User: Which surface of the target, 5-hydroxyisourate hydrolase from Actinomycetes, does this 75-residue minibinder cover?

Target: MSITAQALDGVYGRSAAGVRARLERADAGCWDSVAAAETDGDGRISEWRRQKFERGLYRIIFDSDYYFVGLGLSAAYPEITVVFRMQDEADSYQIKVLLSPYSYSTYFGSGS

Starting binder: GFEEIYELLEKGIELLEEVASENGIDPKKFEEWKERALELIEEAGVDPNEDELLWAVTVALQFLITKIILEIKKQ

Computed backbone of the complex, before any changes:
């Protein structure tokens, strides 16, 4: 299974490039680091230096504060965490986030 | 369906345009934001299914709301 991510900027209405993200998997009551990456010029993370992920409980942590500070904006969230399940029903999954200073919106789904 | 989602977008933009006008926002600014919102839908989903498109439409409308709020705060 694969996981791709996308970040969009809700202030300027564009792809959010340079957003740092960490991917972690729940194991034995702890969160284990699995991968880390940064969104590219299209606001996407397509490779995590790992092409396959096991099923399980995951979270992705977006460093939203670092992103907005780089734009000269103040933001309410030090980071944004989205917890999701990887199941065996699809080969690929997508996590998308809209970043705004005082709100966010997220989407999780499989490819069509 | 897809048609209903695009109708939602159209009606949402019309409502937000009225709200922007009522709050003294320059129509030229709103038109620029609207163009950006439409481009944002394309960036949010390439060949989307209905759920992806609905989310992309909500992204566009949330962007417009954000711009309106920020502009009012400057006033």
């Amino acid at each position: 299974m694969s996981i791709t991510a996308q970040a969009l900027d809700g202030v300027y209405g564009r792809s959010a490039a340079g957003v740092r993200a960490r991917l972690e998997r729940a194991d034995a009551g702890c969160w284990d680091s699995v991968a880390a990456a940064e969104t590219d010029g299209d606001g996407r993370i397509s490779e995590w230096r790992r092409q396959k992920f096991e099923r399980g409980l995951y979270r992705i942590i977006f460093d939203s504060d670092y992103y907005f500070v780089g734009l000269g904006l103040s933001a309410a969230y030090p980071e944004i965490t989205v917890v999701f399940r990887m199941q065996d029903e699809a080969d690929s999954y997508q996590i998308k986030v809209l970043l705004s200073p005082y709100s966010y919106s997220t989407y999780f789904g499989s490819g069509s | 369906g897809f048609e209903e989602i695009y109708e939602l977008l159209e009606k949402g933009i019309e409502l937000l345009e009225e709200v922007a006008s009522e709050n003294g926002i320059d129509p030229k600014k709103f038109e620029e934001w609207k163009e950006r919102a439409l481009e944002l839908i394309e960036e949010a989903g390439v060949d989307p299914n209905e759920d992806e498109l609905l989310w992309a439409v909500t992204v566009a409308l949330q962007f417009l709301i954000t711009k309106i709020i920020l502009e009012i705060k400057k006033q």

Advisor: It covers a stretch of beta strands bearing the target's Leu8, Lys96, Leu98 and Tyr107, along with the turn from Gly10 to Gly13. The binder lays its second and third helices across this surface. All structures and binding effects here come from computer modelling, not from measurement.

User: The first design combines L40I and D51E. The binder's Leu40 rests on the target's Gly13 and Arg14, while its Asp51 grazes the target's Tyr107. Does this variant gain or lose affinity?

Advisor: It loses a great deal of predicted affinity, and no reliable pose emerges. Isoleucine branches close to the backbone and may fit poorly here, but either substitution could be responsible. The starting binder remains the baseline.

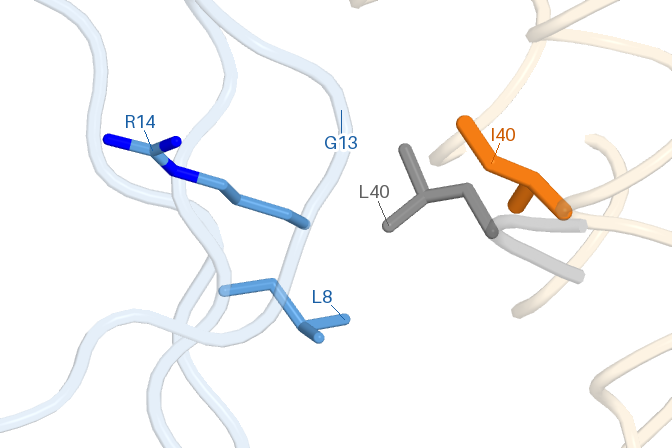
L40I near the target's Leu8, Gly13 and Arg14, with the old side chain gray, the new one orange and target residues blue. The close-ups each come from a single predicted structure, whose polar contacts are dashed; the description keeps to bonds found in a majority of the models.

User: Next come W55F and K67N. Trp55 lies against the target's Leu8, Lys96, Val97, Thr106 and Tyr107 and hydrogen-bonds to its Ser105. Lys67 bonds to the target's Val11 backbone. Say whether the pair raises binding.

Advisor: It doesn't; it lowers predicted binding. Phe55 loses Leu8, Val97 and the hydrogen bond, Asn67 only brushes the target's Gly10 and Val11, and the binder's Glu52 loses its salt bridge to Lys96. The smaller ring may underfill the site, though the two effects aren't separated.

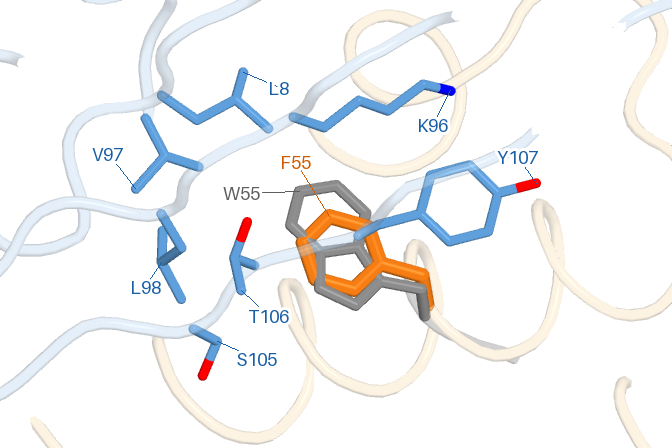
W55F among the target's Leu8, Lys96, Ser105 and Tyr107.

User: Leu40 covers the target's Gly13 and Arg14, and Val59 meets its Leu8 and Leu98. Do L40T and V59N together weaken the interaction?

Advisor: Yes, the predicted interaction weakens sharply, with no dependable pose. Both put polar groups where hydrocarbon met the target, which is probably costly.

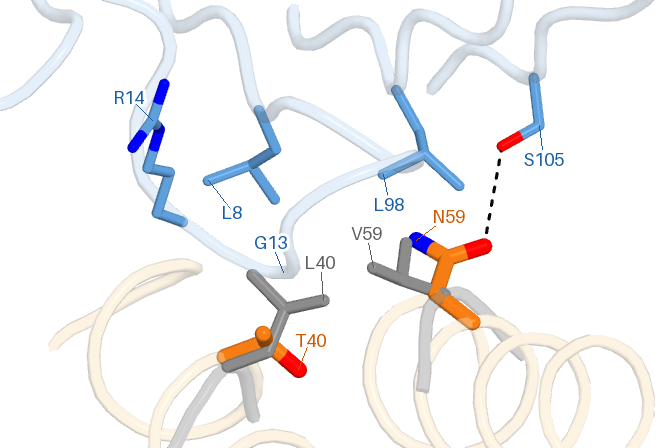
L40T and V59N by the target's Leu8, Gly13, Arg14 and Leu98.

User: Would L40F with K67N strengthen the grip? Again, Leu40 touches the target's Gly13 and Arg14, and Lys67 bonds to its Val11 backbone.

Advisor: Yes, modelled binding strengthens. Phe40 keeps those contacts and also reaches the target's Leu8 and Leu98, while Asn67 preserves the backbone bond. Wider hydrophobic coverage is a plausible cause, although this pair alone can't establish it. Both substitutions enter the baseline.

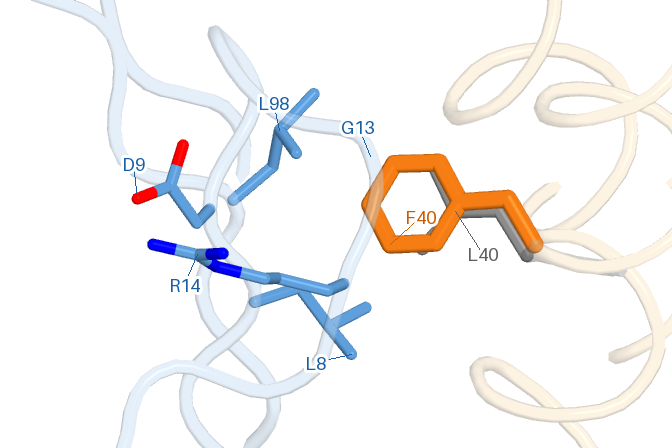
L40F beside the target's Leu8, Gly13, Arg14 and Leu98.

User: Val46, in a binder loop, hardly touches the target's Arg44. Explain whether V46D gains or loses affinity.

Advisor: It loses predicted affinity by a wide margin. Asp46 finds no stable partner, and the binder's Phe40 leaves the target's Leu8, Arg14 and Leu98. New contacts from the binder's Trp55 and Leu70 don't compensate. Valine may support the loop that positions the helices.

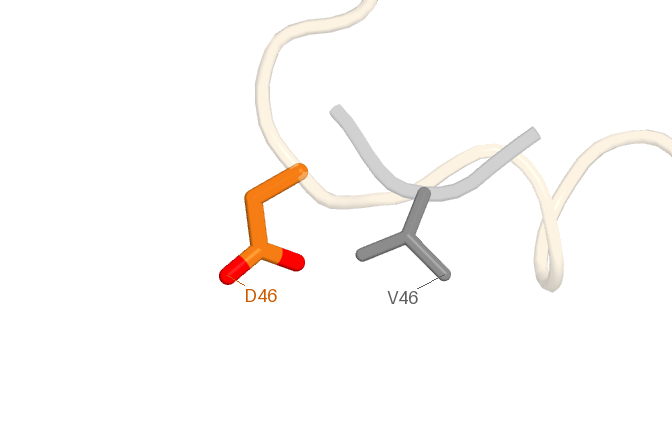
V46D, with the old binder overlaid on the new pose and no target residue near enough to draw.

User: Phe63 sits on the target's Val11, Tyr12 and Gly13. Does F63Y raise binding?

Advisor: It doesn't; computed binding is flat. Tyr63 covers the same residues, suggesting that the ring does the work and the hydroxyl is merely tolerated. The baseline keeps Phe63.

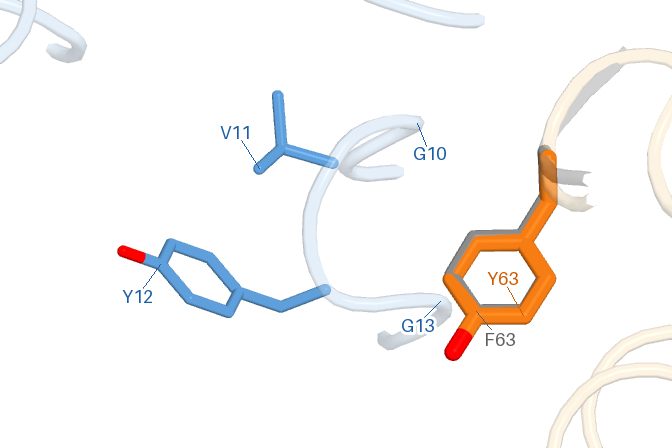
F63Y against the target's turn from Gly10 to Gly13.

User: Asp51 makes only glancing contact with the target's Tyr107. Does D51R weaken the interaction?

Advisor: No, the interaction is predicted to tighten, and Arg51 joins the baseline. It also just grazes Tyr107, so contacts don't explain the gain. Removing a negative charge beside the binder's Glu52 might help.

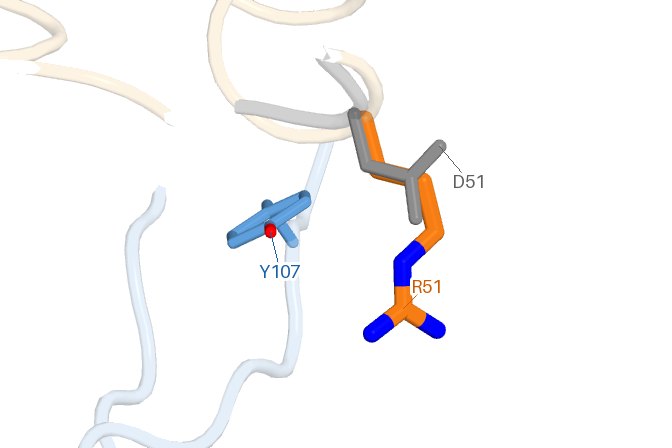
D51R next to the target's Tyr107.

User: Arg36 leans on the target's Gly13 and hydrogen-bonds to its backbone. Would R36H strengthen the hold?

Advisor: No, it weakens the modelled hold. His36 keeps both interactions and adds a bond to the target's Tyr12 backbone, while the binder's Glu43 switches from the backbone of the target's Ser15 to its side chain. These contacts don't account for the loss; arginine's length or charge may suit the turn better.

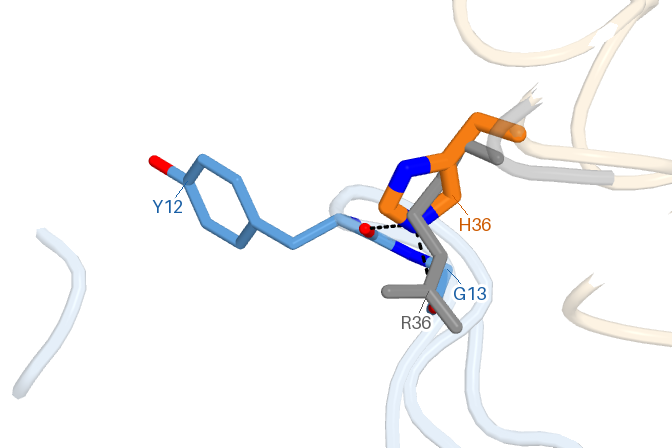
R36H beside the target's Tyr12 and Gly13.

User: With Arg51 in place, Val46 still just brushes the target's Arg44. Does V46D gain or lose affinity on this baseline?

Advisor: It again suffers a large predicted loss. Asp46 has no lasting target contact, the pose shifts, and Phe40 comes off the same target residues even as Trp55 gains contacts. The repeat supports a structural role for valine.

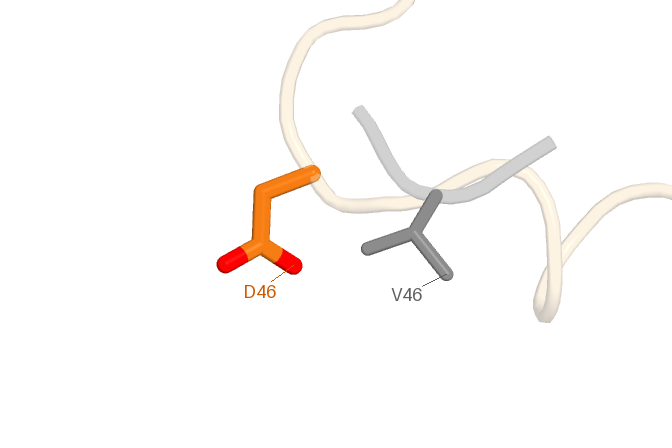
V46D, with the old binder superimposed on the new pose and no target residue within drawing range.

User: Arg51 skims the target's Tyr107, and Phe63 covers its Val11 through Gly13. Say whether R51G plus F63Y raises binding.

Advisor: It doesn't; predicted binding holds level. Both positions keep their contacts, though the binder's Glu52 loses its salt bridge to the target's Lys96. That bridge seems dispensable here. Neither substitution is kept.

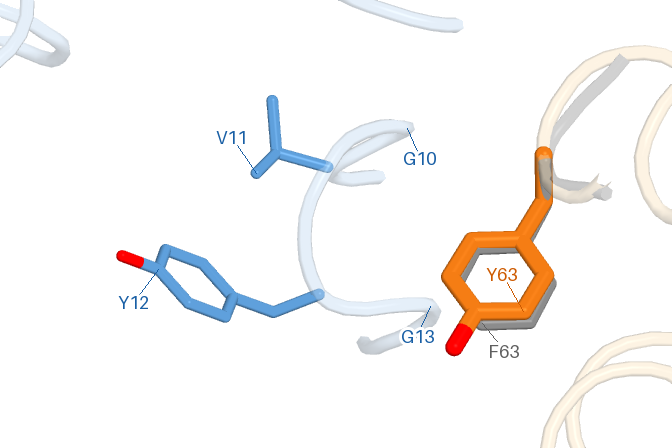
F63Y alongside the target's Gly10, Val11, Tyr12 and Gly13.

User: Phe40 spans the target's Leu8, Gly13, Arg14 and Leu98. Does F40L weaken the interaction?

Advisor: Yes, it weakens the computed interaction. Leu40 retains only Gly13 and Arg14. Since Asn67 stays, this isolates the benefit of phenylalanine, which probably comes from reaching the two target leucines.

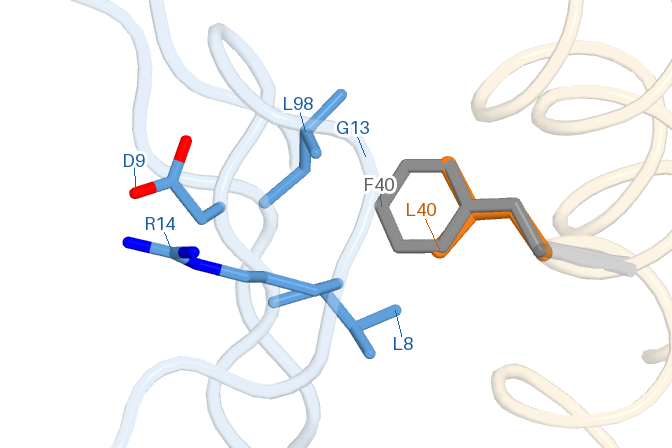
F40L near the target's Leu8, Gly13, Arg14 and Leu98.

User: Would R36Q with W55Q improve the grip? Arg36 holds the target's Gly13, and Trp55 lies on its Leu8, Lys96, Thr106 and Tyr107.

Advisor: No, the predicted grip is far weaker, and the model can't place the binder with confidence. Glutamine offers neither arginine's charge nor tryptophan's broad face, and either loss could matter.

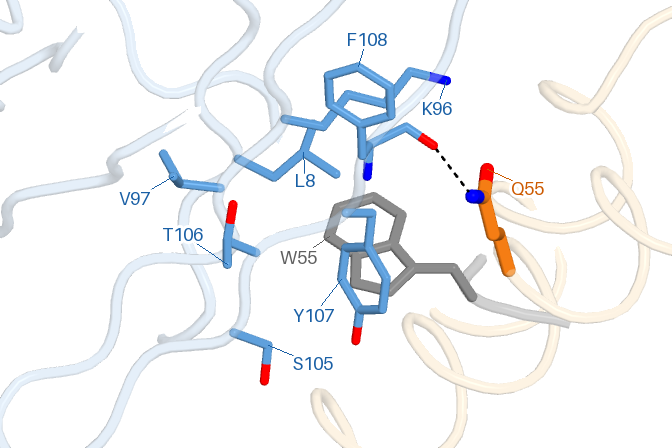
W55Q amid the target's Leu8, Lys96, Thr106 and Tyr107.

User: Now take F40L with F63Y. Phe40 contacts the target's Leu8, Gly13, Arg14 and Leu98, and Phe63 its Val11 through Gly13. Is affinity gained or lost?

Advisor: It is lost, in the model. Leu40 gives up both target leucines. Tyr63 adds the target's Gly10, Trp55 its Val97 and Leu70 its Val11, without making up the difference. The single substitutions point to F40L as the cause.

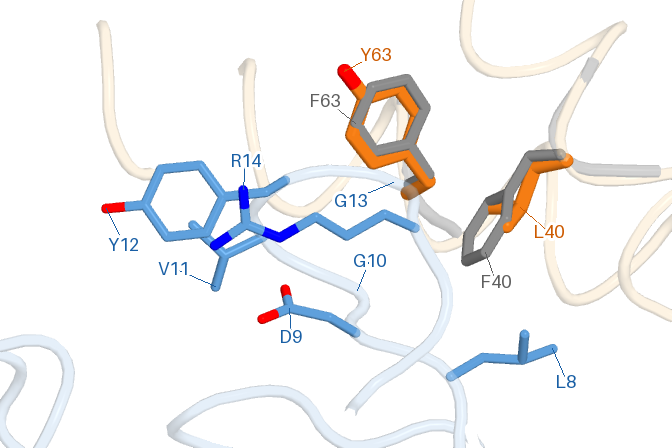
F63Y and F40L around the target's Leu8 through Arg14.

User: Does R51G alone raise binding, given that Arg51 scarcely meets the target's Tyr107?

Advisor: It doesn't; expected binding is about the same, so Arg51 stays. Gly51 still grazes Tyr107, and the Glu52 salt bridge again disappears. As glycine does about as well as arginine, the earlier gain probably came from removing aspartate.

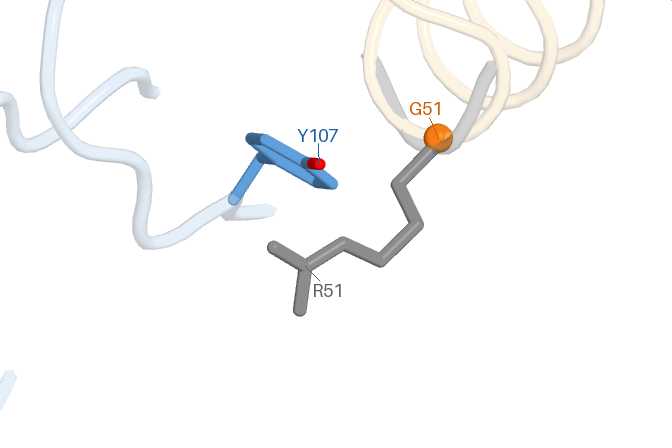
R51G beside the target's Tyr107.

User: Arg36 bonds to the target's Gly13, and Phe40 bridges from Gly13 and Arg14 to the target's leucines. Do R36Y and F40S weaken the interaction?

Advisor: Yes, severely, according to the prediction, which yields no trustworthy pose. Serine is likely too small and polar to replace the ring, but tyrosine may also contribute.

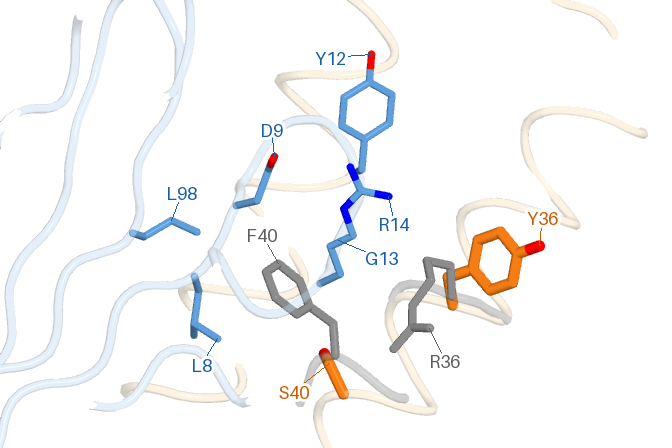
F40S and R36Y near the target's Leu8, Tyr12, Gly13, Arg14 and Leu98.

User: Would R36Y by itself strengthen binding, in place of the arginine on the target's Gly13 backbone?

Advisor: No, modelled binding falls steeply, again without a credible pose. This substitution is damaging enough alone. A bulky, rigid ring may be unable to approach the turn as flexible arginine does.

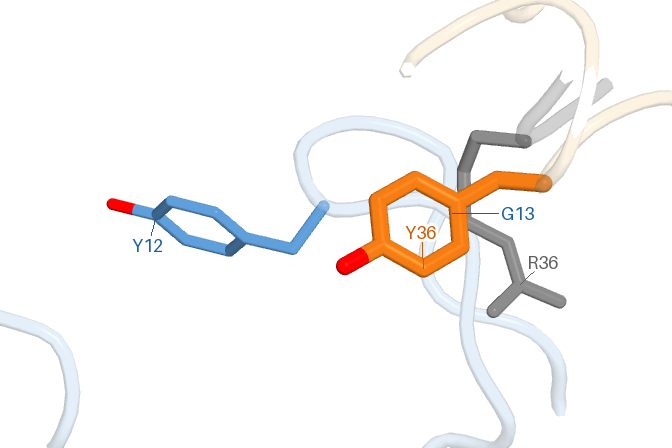
R36Y by the target's Tyr12 and Gly13.

User: Glu43 makes backbone-mediated hydrogen bonds with the target's Gln6 and Ser15, and Phe63 rests on its Val11 through Gly13. Explain whether E43I with F63Y gains or loses affinity.

Advisor: It gains predicted affinity, and both substitutions pass into the baseline. Ile43 keeps the Gln6 bond but drops Ser15, Tyr63 covers the same turn, and Phe40 adds the target's Asp9. F63Y was neutral alone, so E43I is the likelier contributor. A compact, uncharged side chain may let the helix settle better.

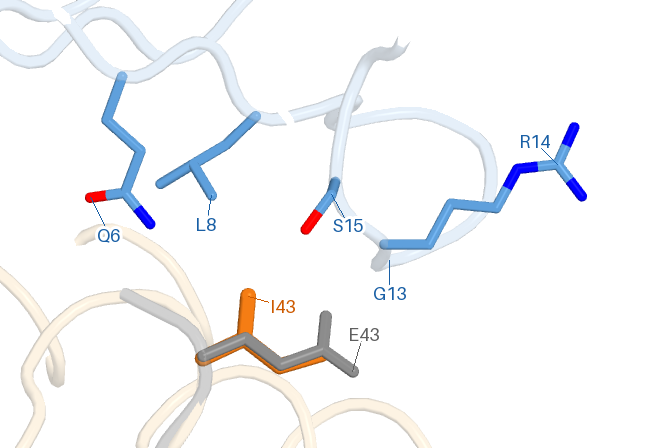
E43I near the target's Gln6, Leu8, Arg14 and Ser15.

User: Phe40 now touches the target's Leu8, Asp9, Gly13, Arg14 and Leu98. Say whether F40I raises binding.

Advisor: It doesn't; it lowers computed binding. Ile40 touches only Gly13. Being hydrophobic is apparently not enough without the ring's reach.

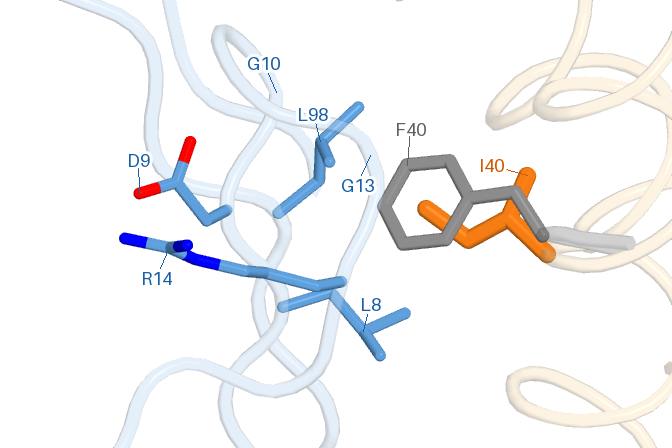
F40I facing the target's Leu8, Asp9, Gly13, Arg14 and Leu98.

User: Ile43 has a backbone hydrogen bond with the target's Gln6. Does I43F weaken the interaction?

Advisor: Yes, the predicted interaction is much weaker. Phe43 reaches the target's Leu8 and trades Gln6 for a backbone bond with its Lys96. Meanwhile, Arg36 stops resting on Gly13, and Phe40 loses Asp9 and Leu98. The added ring probably crowds its neighbors out of position.

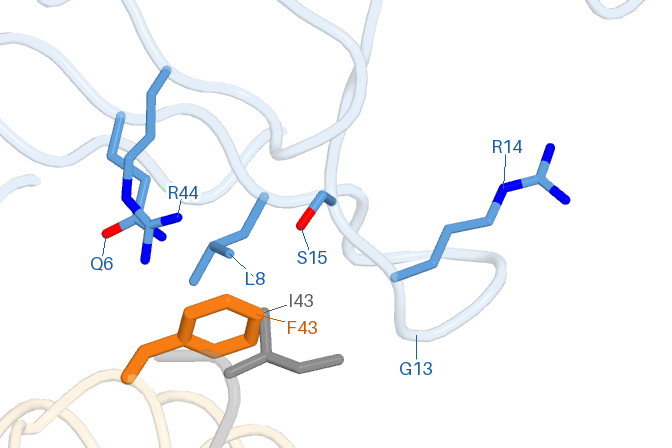
I43F among the target's Gln6, Leu8, Ser15 and Arg44.

User: Which design comes out best overall?

Advisor: The baseline carrying L40F, E43I, D51R, F63Y and K67N. It has a confidently modelled interface and is predicted to bind far better than the starting binder.

Final binder: GFEEIYELLEKGIELLEEVASENGIDPKKFEEWKERALEFIEIAGVDPNERELLWAVTVALQYLITNIILEIKKQ

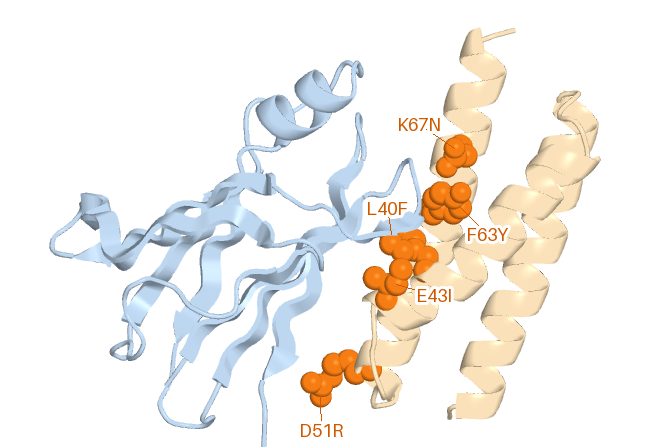
The final complex, with the target pale blue, the binder pale orange and side chains that differ from the start as orange spheres.

User: What does this target want from a binder?

Advisor: The predictions favor broad hydrophobic coverage of the target's Leu8 and Leu98. The binder's Phe40 links that patch to Gly13 and Arg14, outperforming leucine and isoleucine. Trp55 and Val59 cover the same strands, though their replacements appear only in pairs, making that evidence less direct.

At the target's turn, the predictions favor long, flexible Arg36 over histidine or tyrosine. Binder position 63 accepts phenylalanine or tyrosine, and lysine or asparagine at 67 can bond to the target's Val11 backbone. Position 43 appears to suit a compact hydrophobic residue such as isoleucine, while 51 does well with arginine or glycine.

They disfavor aspartate at binder positions 46 and 51, rings at 36 and 43, and probably smaller or polar residues at 40, 55 and 59. Above all, they favor keeping Phe40 seated, because contacts gained elsewhere repeatedly fail to compensate when it loses its reach.